# Single edits to a minibinder against U-scoloptoxin(16)-Er6a

The target is U-scoloptoxin(16)-Er6a, from the centipede Ethmostigmus rubripes. The site considered here spans several of its β-strands and the adjoining loops.

Target sequence: WLSIGKIAIKDGKCDPKNGNLYAIGEKWYNDEDCFEITCIQGDKGSVAQQVASCPVHAVKPGCELVFPGGTYPKCCPYYECPNS

Starting design, a 67-residue minibinder: GLEFHALIEYEDGDYDYISVGEADVEDLEEYESIERKMLDLANRPARVFEESTGKKIKRVVLIVYPN

A model of the two together, with the target as the first chain:
């Protein structure tokens, strides 16, 4: 899933407020939520963040959603289904 | 199935629109459980956006499409 959201800008770069600035085209990761985030060009003179997130199939009865950890996309959850 | 999106509305009247997830739903009881989980999932990128924009979020609204 790809989402585009607004982000703070500083010196023409994305400022995700994580202690770093990112130029257009640079990527960073949110491992807690399993996101890959890319600084992209926004409206004239601005930037935006493109968030790549895992596909989520919220319910499968009899199955458990497992969160394997790591960095996107390795951290994407998957179903573990003992009887299906 | 159902496609879940979210509208993230900021206090200043601005917004972001995101994709949240997809699910198959067979009955209304299951739908309520899925809706709650999808809202929880939408709140995760919403927190990131609040931090990275410095803007306060007014509300997060789920938008559901059949597919």
């Amino acid at each position: 899933w790809l989402s585009i959201g607004k982000i703070a800008i500083k010196d023409g770069k994305c400022d995700p407020k994580n202690g770093n600035l990112y130029a257009i085209g640079e990527k960073w990761y949110n491992d807690e939520d399993c996101f890959e985030i890319t600084c992209i060009q926004g409206d004239k003179g601005s930037v935006a963040q493109q968030v790549a997130s895992c596909p989520v199939h919220a319910v499968k009865p009899g199955c458990e959603l497992v969160f394997p950890g790591g960095t996107y996309p390795k951290c994407c959850p998957y179903y573990e289904c003992p009887n299906s | 199935g159902l496609e879940f999106h979210a509208l993230i509305e900021y206090e200043d009247g601005d917004y972001d629109y995101i994709s949240v997830g997809e699910a198959d739903v067979e009955d209304l009881e299951e739908y309520e459980s899925i809706e709650r989980k999808m809202l929880d999932l939408a709140n995760r990128p919403a927190r990131v956006f609040e931090e990275s924009t410095g803007k306060k979020i007014k509300r997060v609204v789920l938008i559901v499409y059949p597919n």

All structures and binding outcomes described here are computed predictions, and none comes from an experiment. Each mutant is made from the current lead, meaning the best design so far, and compared with it.

## Phenylalanine in place of Tyr15

Phenylalanine in place of Tyr15 is expected to leave binding about as it is. The edit removes a hydroxyl from the binder's second strand. Neither version is placed reliably on the target, so contacts cannot be compared, and the starting design remains the current lead.

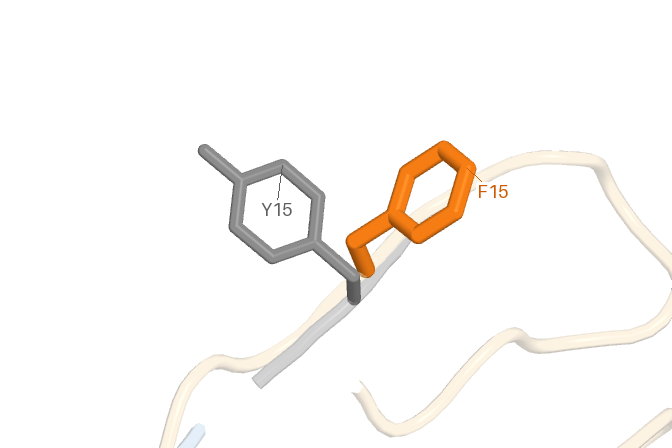
Phenylalanine (orange) in place of Tyr15 (gray), with no target residue (blue in the close-ups) near enough to draw. Here and below, any dashes link polar atoms that lie close in one sampled model; only those that persist from model to model count as bonds in the text.

## Aspartate in place of Thr53

For the mutant with aspartate in place of Thr53, predicted affinity declines. The edit adds a negative charge to the binder's helix, but with both poses uncertain, the loss cannot be traced to a contact. Thr53 stays.

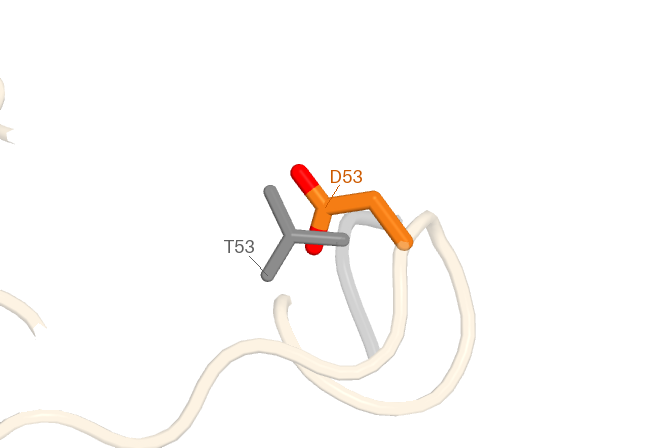
Aspartate in place of Thr53, with the old binder laid onto the new pose and no target residue close enough to draw.

## Tyrosine in place of Glu51

With tyrosine in place of Glu51, modelled binding remains comparable. Exchanging an acid on the helix for an aromatic ring still leaves the binder without a dependable pose, and the edit is set aside.

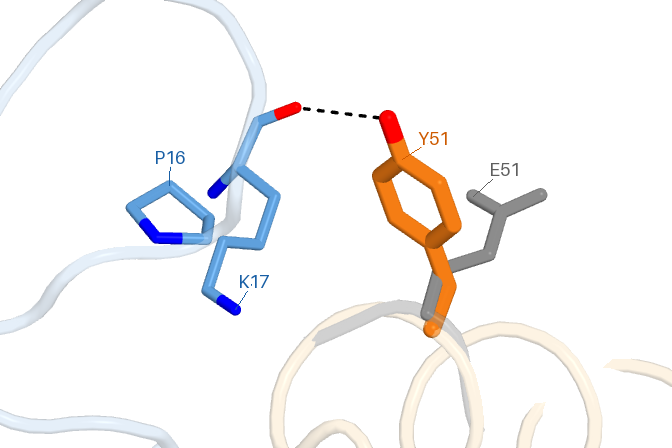
Tyrosine in place of Glu51, with target Pro16 and Lys17.

## Phenylalanine in place of Arg44

Phenylalanine in place of Arg44 lowers predicted affinity. A flexible, positive side chain on the helix gives way to a hydrophobic ring. Both complexes are too uncertain to show why this is unfavorable, and Arg44 is retained.

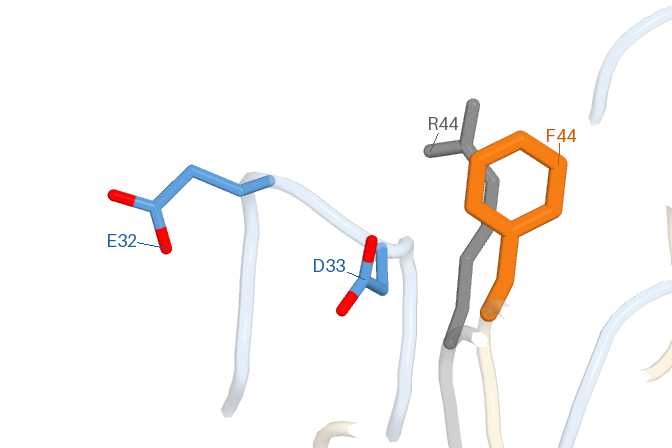
Phenylalanine in place of Arg44, with target Glu32 and Asp33.

## Isoleucine in place of Gly21

Isoleucine in place of Gly21 is a predicted regression from the current lead. A branched side chain may restrict a backbone shape that glycine permits in the second strand, although no reliable pose is available to support this inference. The edit is dropped.

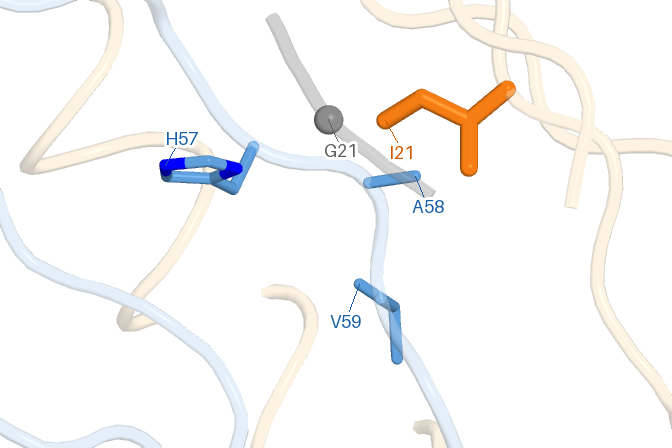
Isoleucine in place of Gly21, with the old binder laid onto the new pose and target His57, Ala58 and Val59 shown.

## Leucine in place of Ile34

By the model's reckoning, the mutant with leucine in place of Ile34 binds about as well as the current lead. This helix position stays hydrophobic and changes only its branching. The binder's placement remains unresolved, and Ile34 is kept.

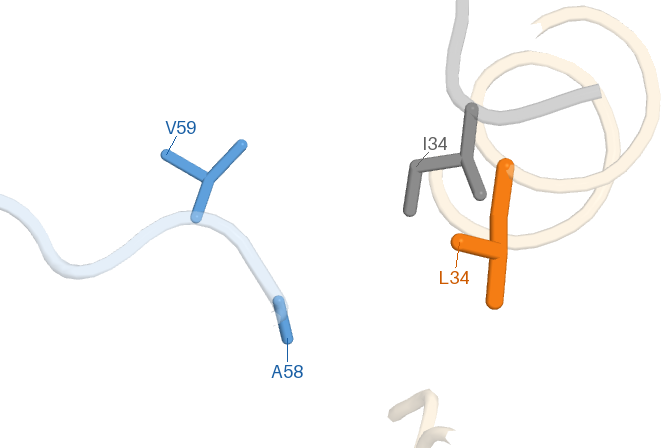
Leucine in place of Ile34, with target Ala58 and Val59.

## Alanine in place of Leu7

Alanine in place of Leu7 is expected to improve binding. The binder now adopts a credible pose, yet Ala7, in its first strand, makes no consistent contact with the target. The benefit is probably indirect: a smaller side chain may let the binder's strands and helix settle into a shape that suits the site. This mutant becomes the current lead.

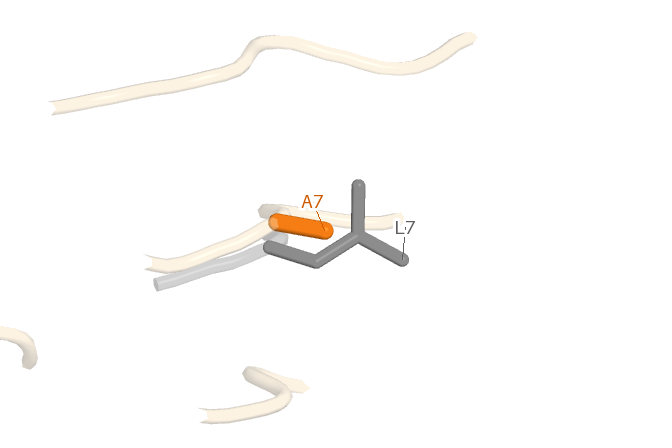
Alanine in place of Leu7, with no target residue near enough to draw.

## Lysine in place of Glu51

For the mutant with lysine in place of Glu51, computed affinity improves slightly. The glutamate only grazes target Lys17, whereas the lysine rests against that loop residue and hydrogen bonds to its backbone.

Charge alone would favor glutamate beside a lysine, so the gain may come from a long side chain that can donate a hydrogen bond. Tyrosine, also a donor, makes no difference here, but it is assessed in a design with no settled pose. Lys51 is carried forward with Ala7.

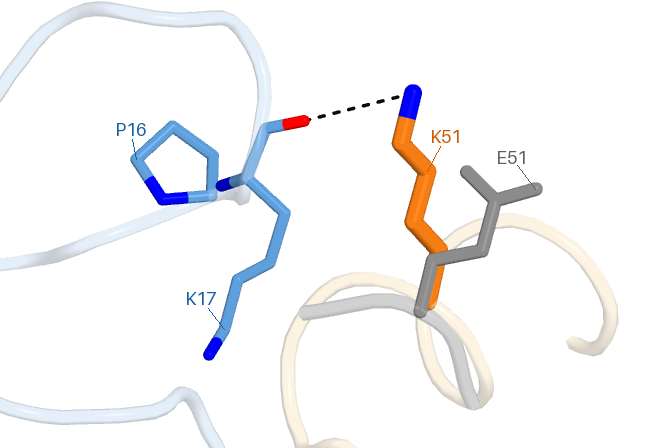
Lysine in place of Glu51, with target Pro16 and Lys17.

## Leucine in place of Pro45

With leucine in place of Pro45, modelled binding improves greatly. The proline contacts only Phe35 of the target, while the leucine also reaches target Ser3 and Val51. Leucine plausibly covers this largely hydrophobic strand surface better, and it restores a backbone amide hydrogen that may steady the helix.

The interface also shifts elsewhere. Binder Ser19 trades packing against target Trp1 for a hydrogen bond to it, and binder Glu30 and Ile34 gain contact with target Ala58 and His57, respectively. Binder Leu41 loses contact with target Val56. Leu45 joins the current lead.

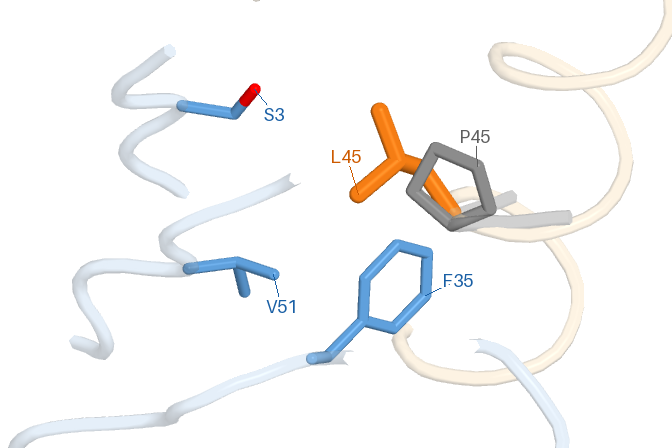
Leucine in place of Pro45, with target Ser3, Phe35 and Val51.

## Threonine in place of Ile34

Threonine in place of Ile34 keeps predicted affinity essentially unchanged. The isoleucine lies against target His57 and Ala58, while the smaller, more polar threonine holds no lasting contact. Binder Leu41 also parts from target Ser53. These contacts apparently contribute little, and the current lead keeps Ile34.

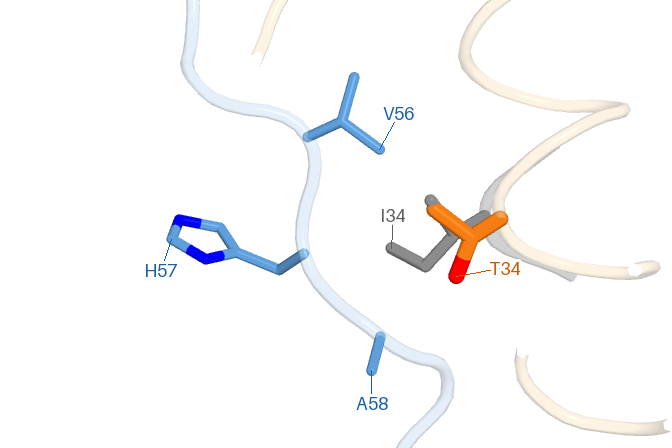
Threonine in place of Ile34, with target Val56, His57 and Ala58.

## Valine in place of Ile18

Valine in place of Ile18 represents no appreciable change from the current lead in computed binding. Both side chains suit a β-strand, and both only brush target Ser3 and Ile4, so shortening by one carbon probably removes little from the interface. The edit is not adopted.

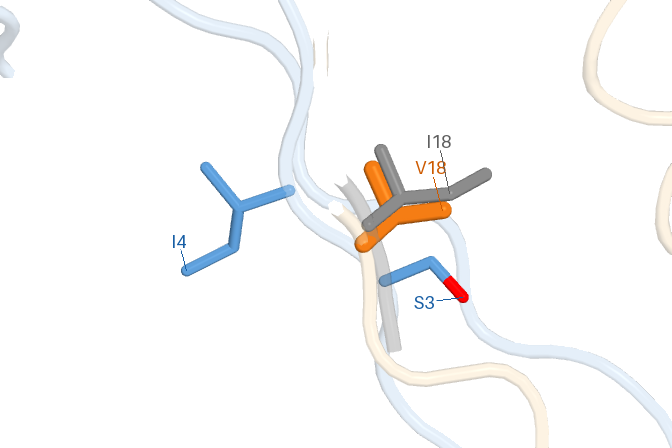
Valine in place of Ile18, with target Ser3 and Ile4.

## Isoleucine in place of Glu30

By the model's reckoning, the mutant with isoleucine in place of Glu30 is about as good a binder as the current lead. The glutamate, on the helix, sits against target Ala58, which the isoleucine scarcely reaches. Binder Ile34 also loses contact with target His57. Neither the charge nor this packing appears essential, and Glu30 stays.

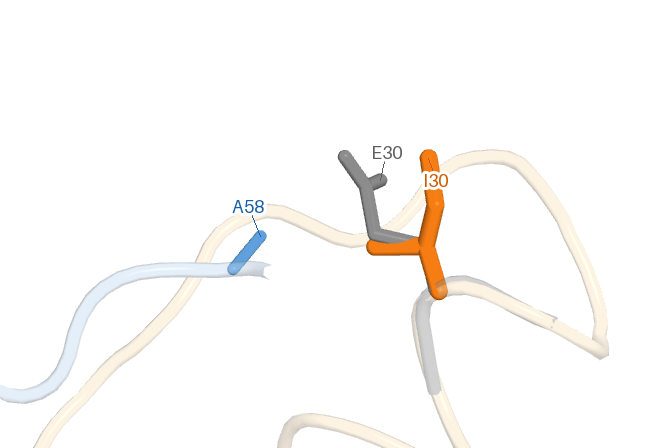
Isoleucine in place of Glu30, with target Ala58.

## Alanine in place of Val20

Alanine in place of Val20 is expected to weaken binding severely. Direct contacts explain little, since the valine, on the second strand, only skims target Trp1 and Ser3, and the alanine still skims Trp1.

Elsewhere, binder Ser19 loses a hydrogen bond to target Trp1, and binder Leu41 and Leu45 separate from target Ser53 and Ser3, respectively. A regained hydrogen bond from binder Lys51 to the backbone of target Lys17 does not compensate. Val20 may therefore brace the strand and helix in their binding arrangement, and it is retained.

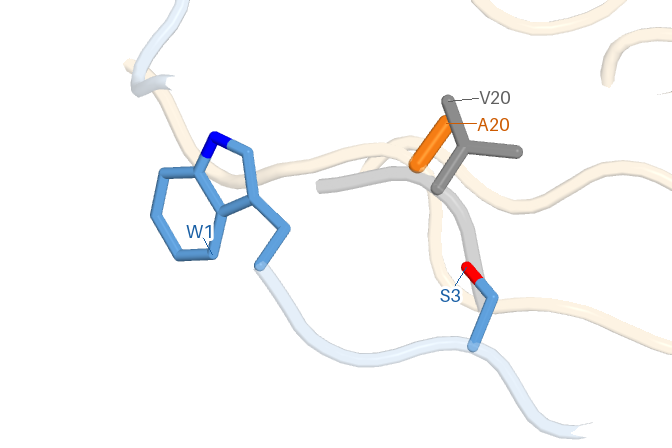
Alanine in place of Val20, with target Trp1 and Ser3.

## Glutamate in place of Asp16

For the mutant with glutamate in place of Asp16, predicted affinity declines sharply. The aspartate, on the second strand, nestles against target Gly5 and Lys6, forming a salt bridge with Lys6 and a hydrogen bond to its backbone. With glutamate, the binder no longer has a reliable pose. Because the charge is the same, the likely cause is the extra methylene, which would displace the carboxylate from its partners. Asp16 is kept.

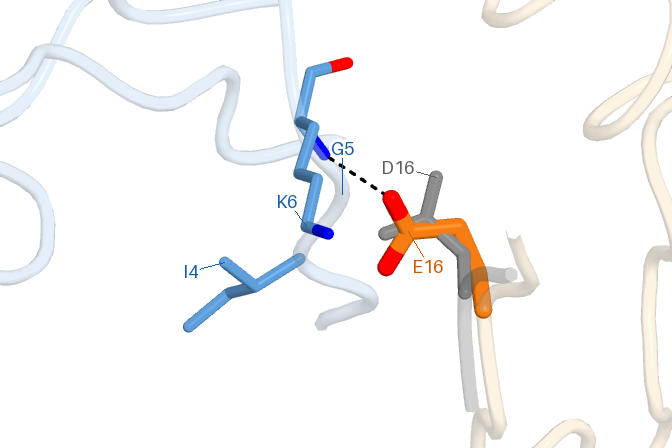
Glutamate in place of Asp16, with target Ile4, Gly5 and Lys6.

## The final design and what the target favors

The best design overall carries alanine in place of Leu7, leucine in place of Pro45 and lysine in place of Glu51. It is predicted to bind far better than the starting design, through a confidently modelled interface.

Final sequence: GLEFHAAIEYEDGDYDYISVGEADVEDLEEYESIERKMLDLANRLARVFEKSTGKKIKRVVLIVYPN

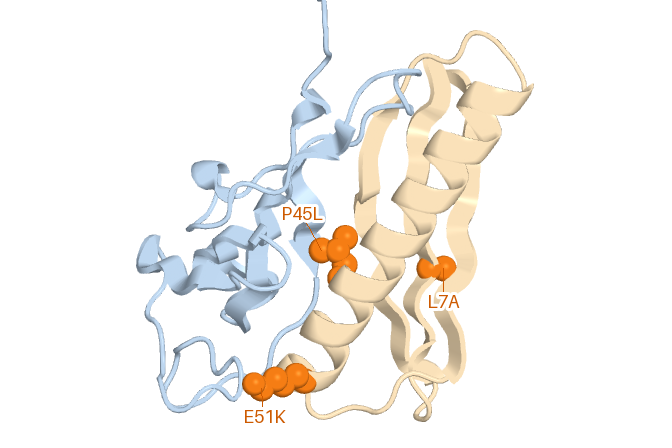
The final complex, with the target in pale blue, the binder in pale orange and side chains that differ from the start as orange spheres.

The predictions favor a binder that engages this target with both a strand and a helix. On the strand, binder Tyr15 and Ser19 form backbone hydrogen bonds with target Lys6 and Ser3, respectively. Binder Asp14 and Asp16 pair with the charge of target Lys6, and position 16 strongly prefers the shorter acid.

On the helix, hydrophobic Leu41, Leu45, Val48 and Phe49 cover the surface around target Phe35 and Val51, although only Leu45 is examined by an edit. Polar contacts flank this patch: binder Arg44 with target Asp33, binder Lys37 with target His57 and Tyr79, and binder Ser52 with target Ala8 and Gln49. Lysine at binder position 51 is mildly favored, while positions 18, 30 and 34 tolerate the edits tried.

Binder residues that hardly meet the target also matter, with alanine preferred to leucine at position 7 and valine to alanine at position 20. The predictions argue most strongly against proline at position 45, trimming Val20 and lengthening Asp16.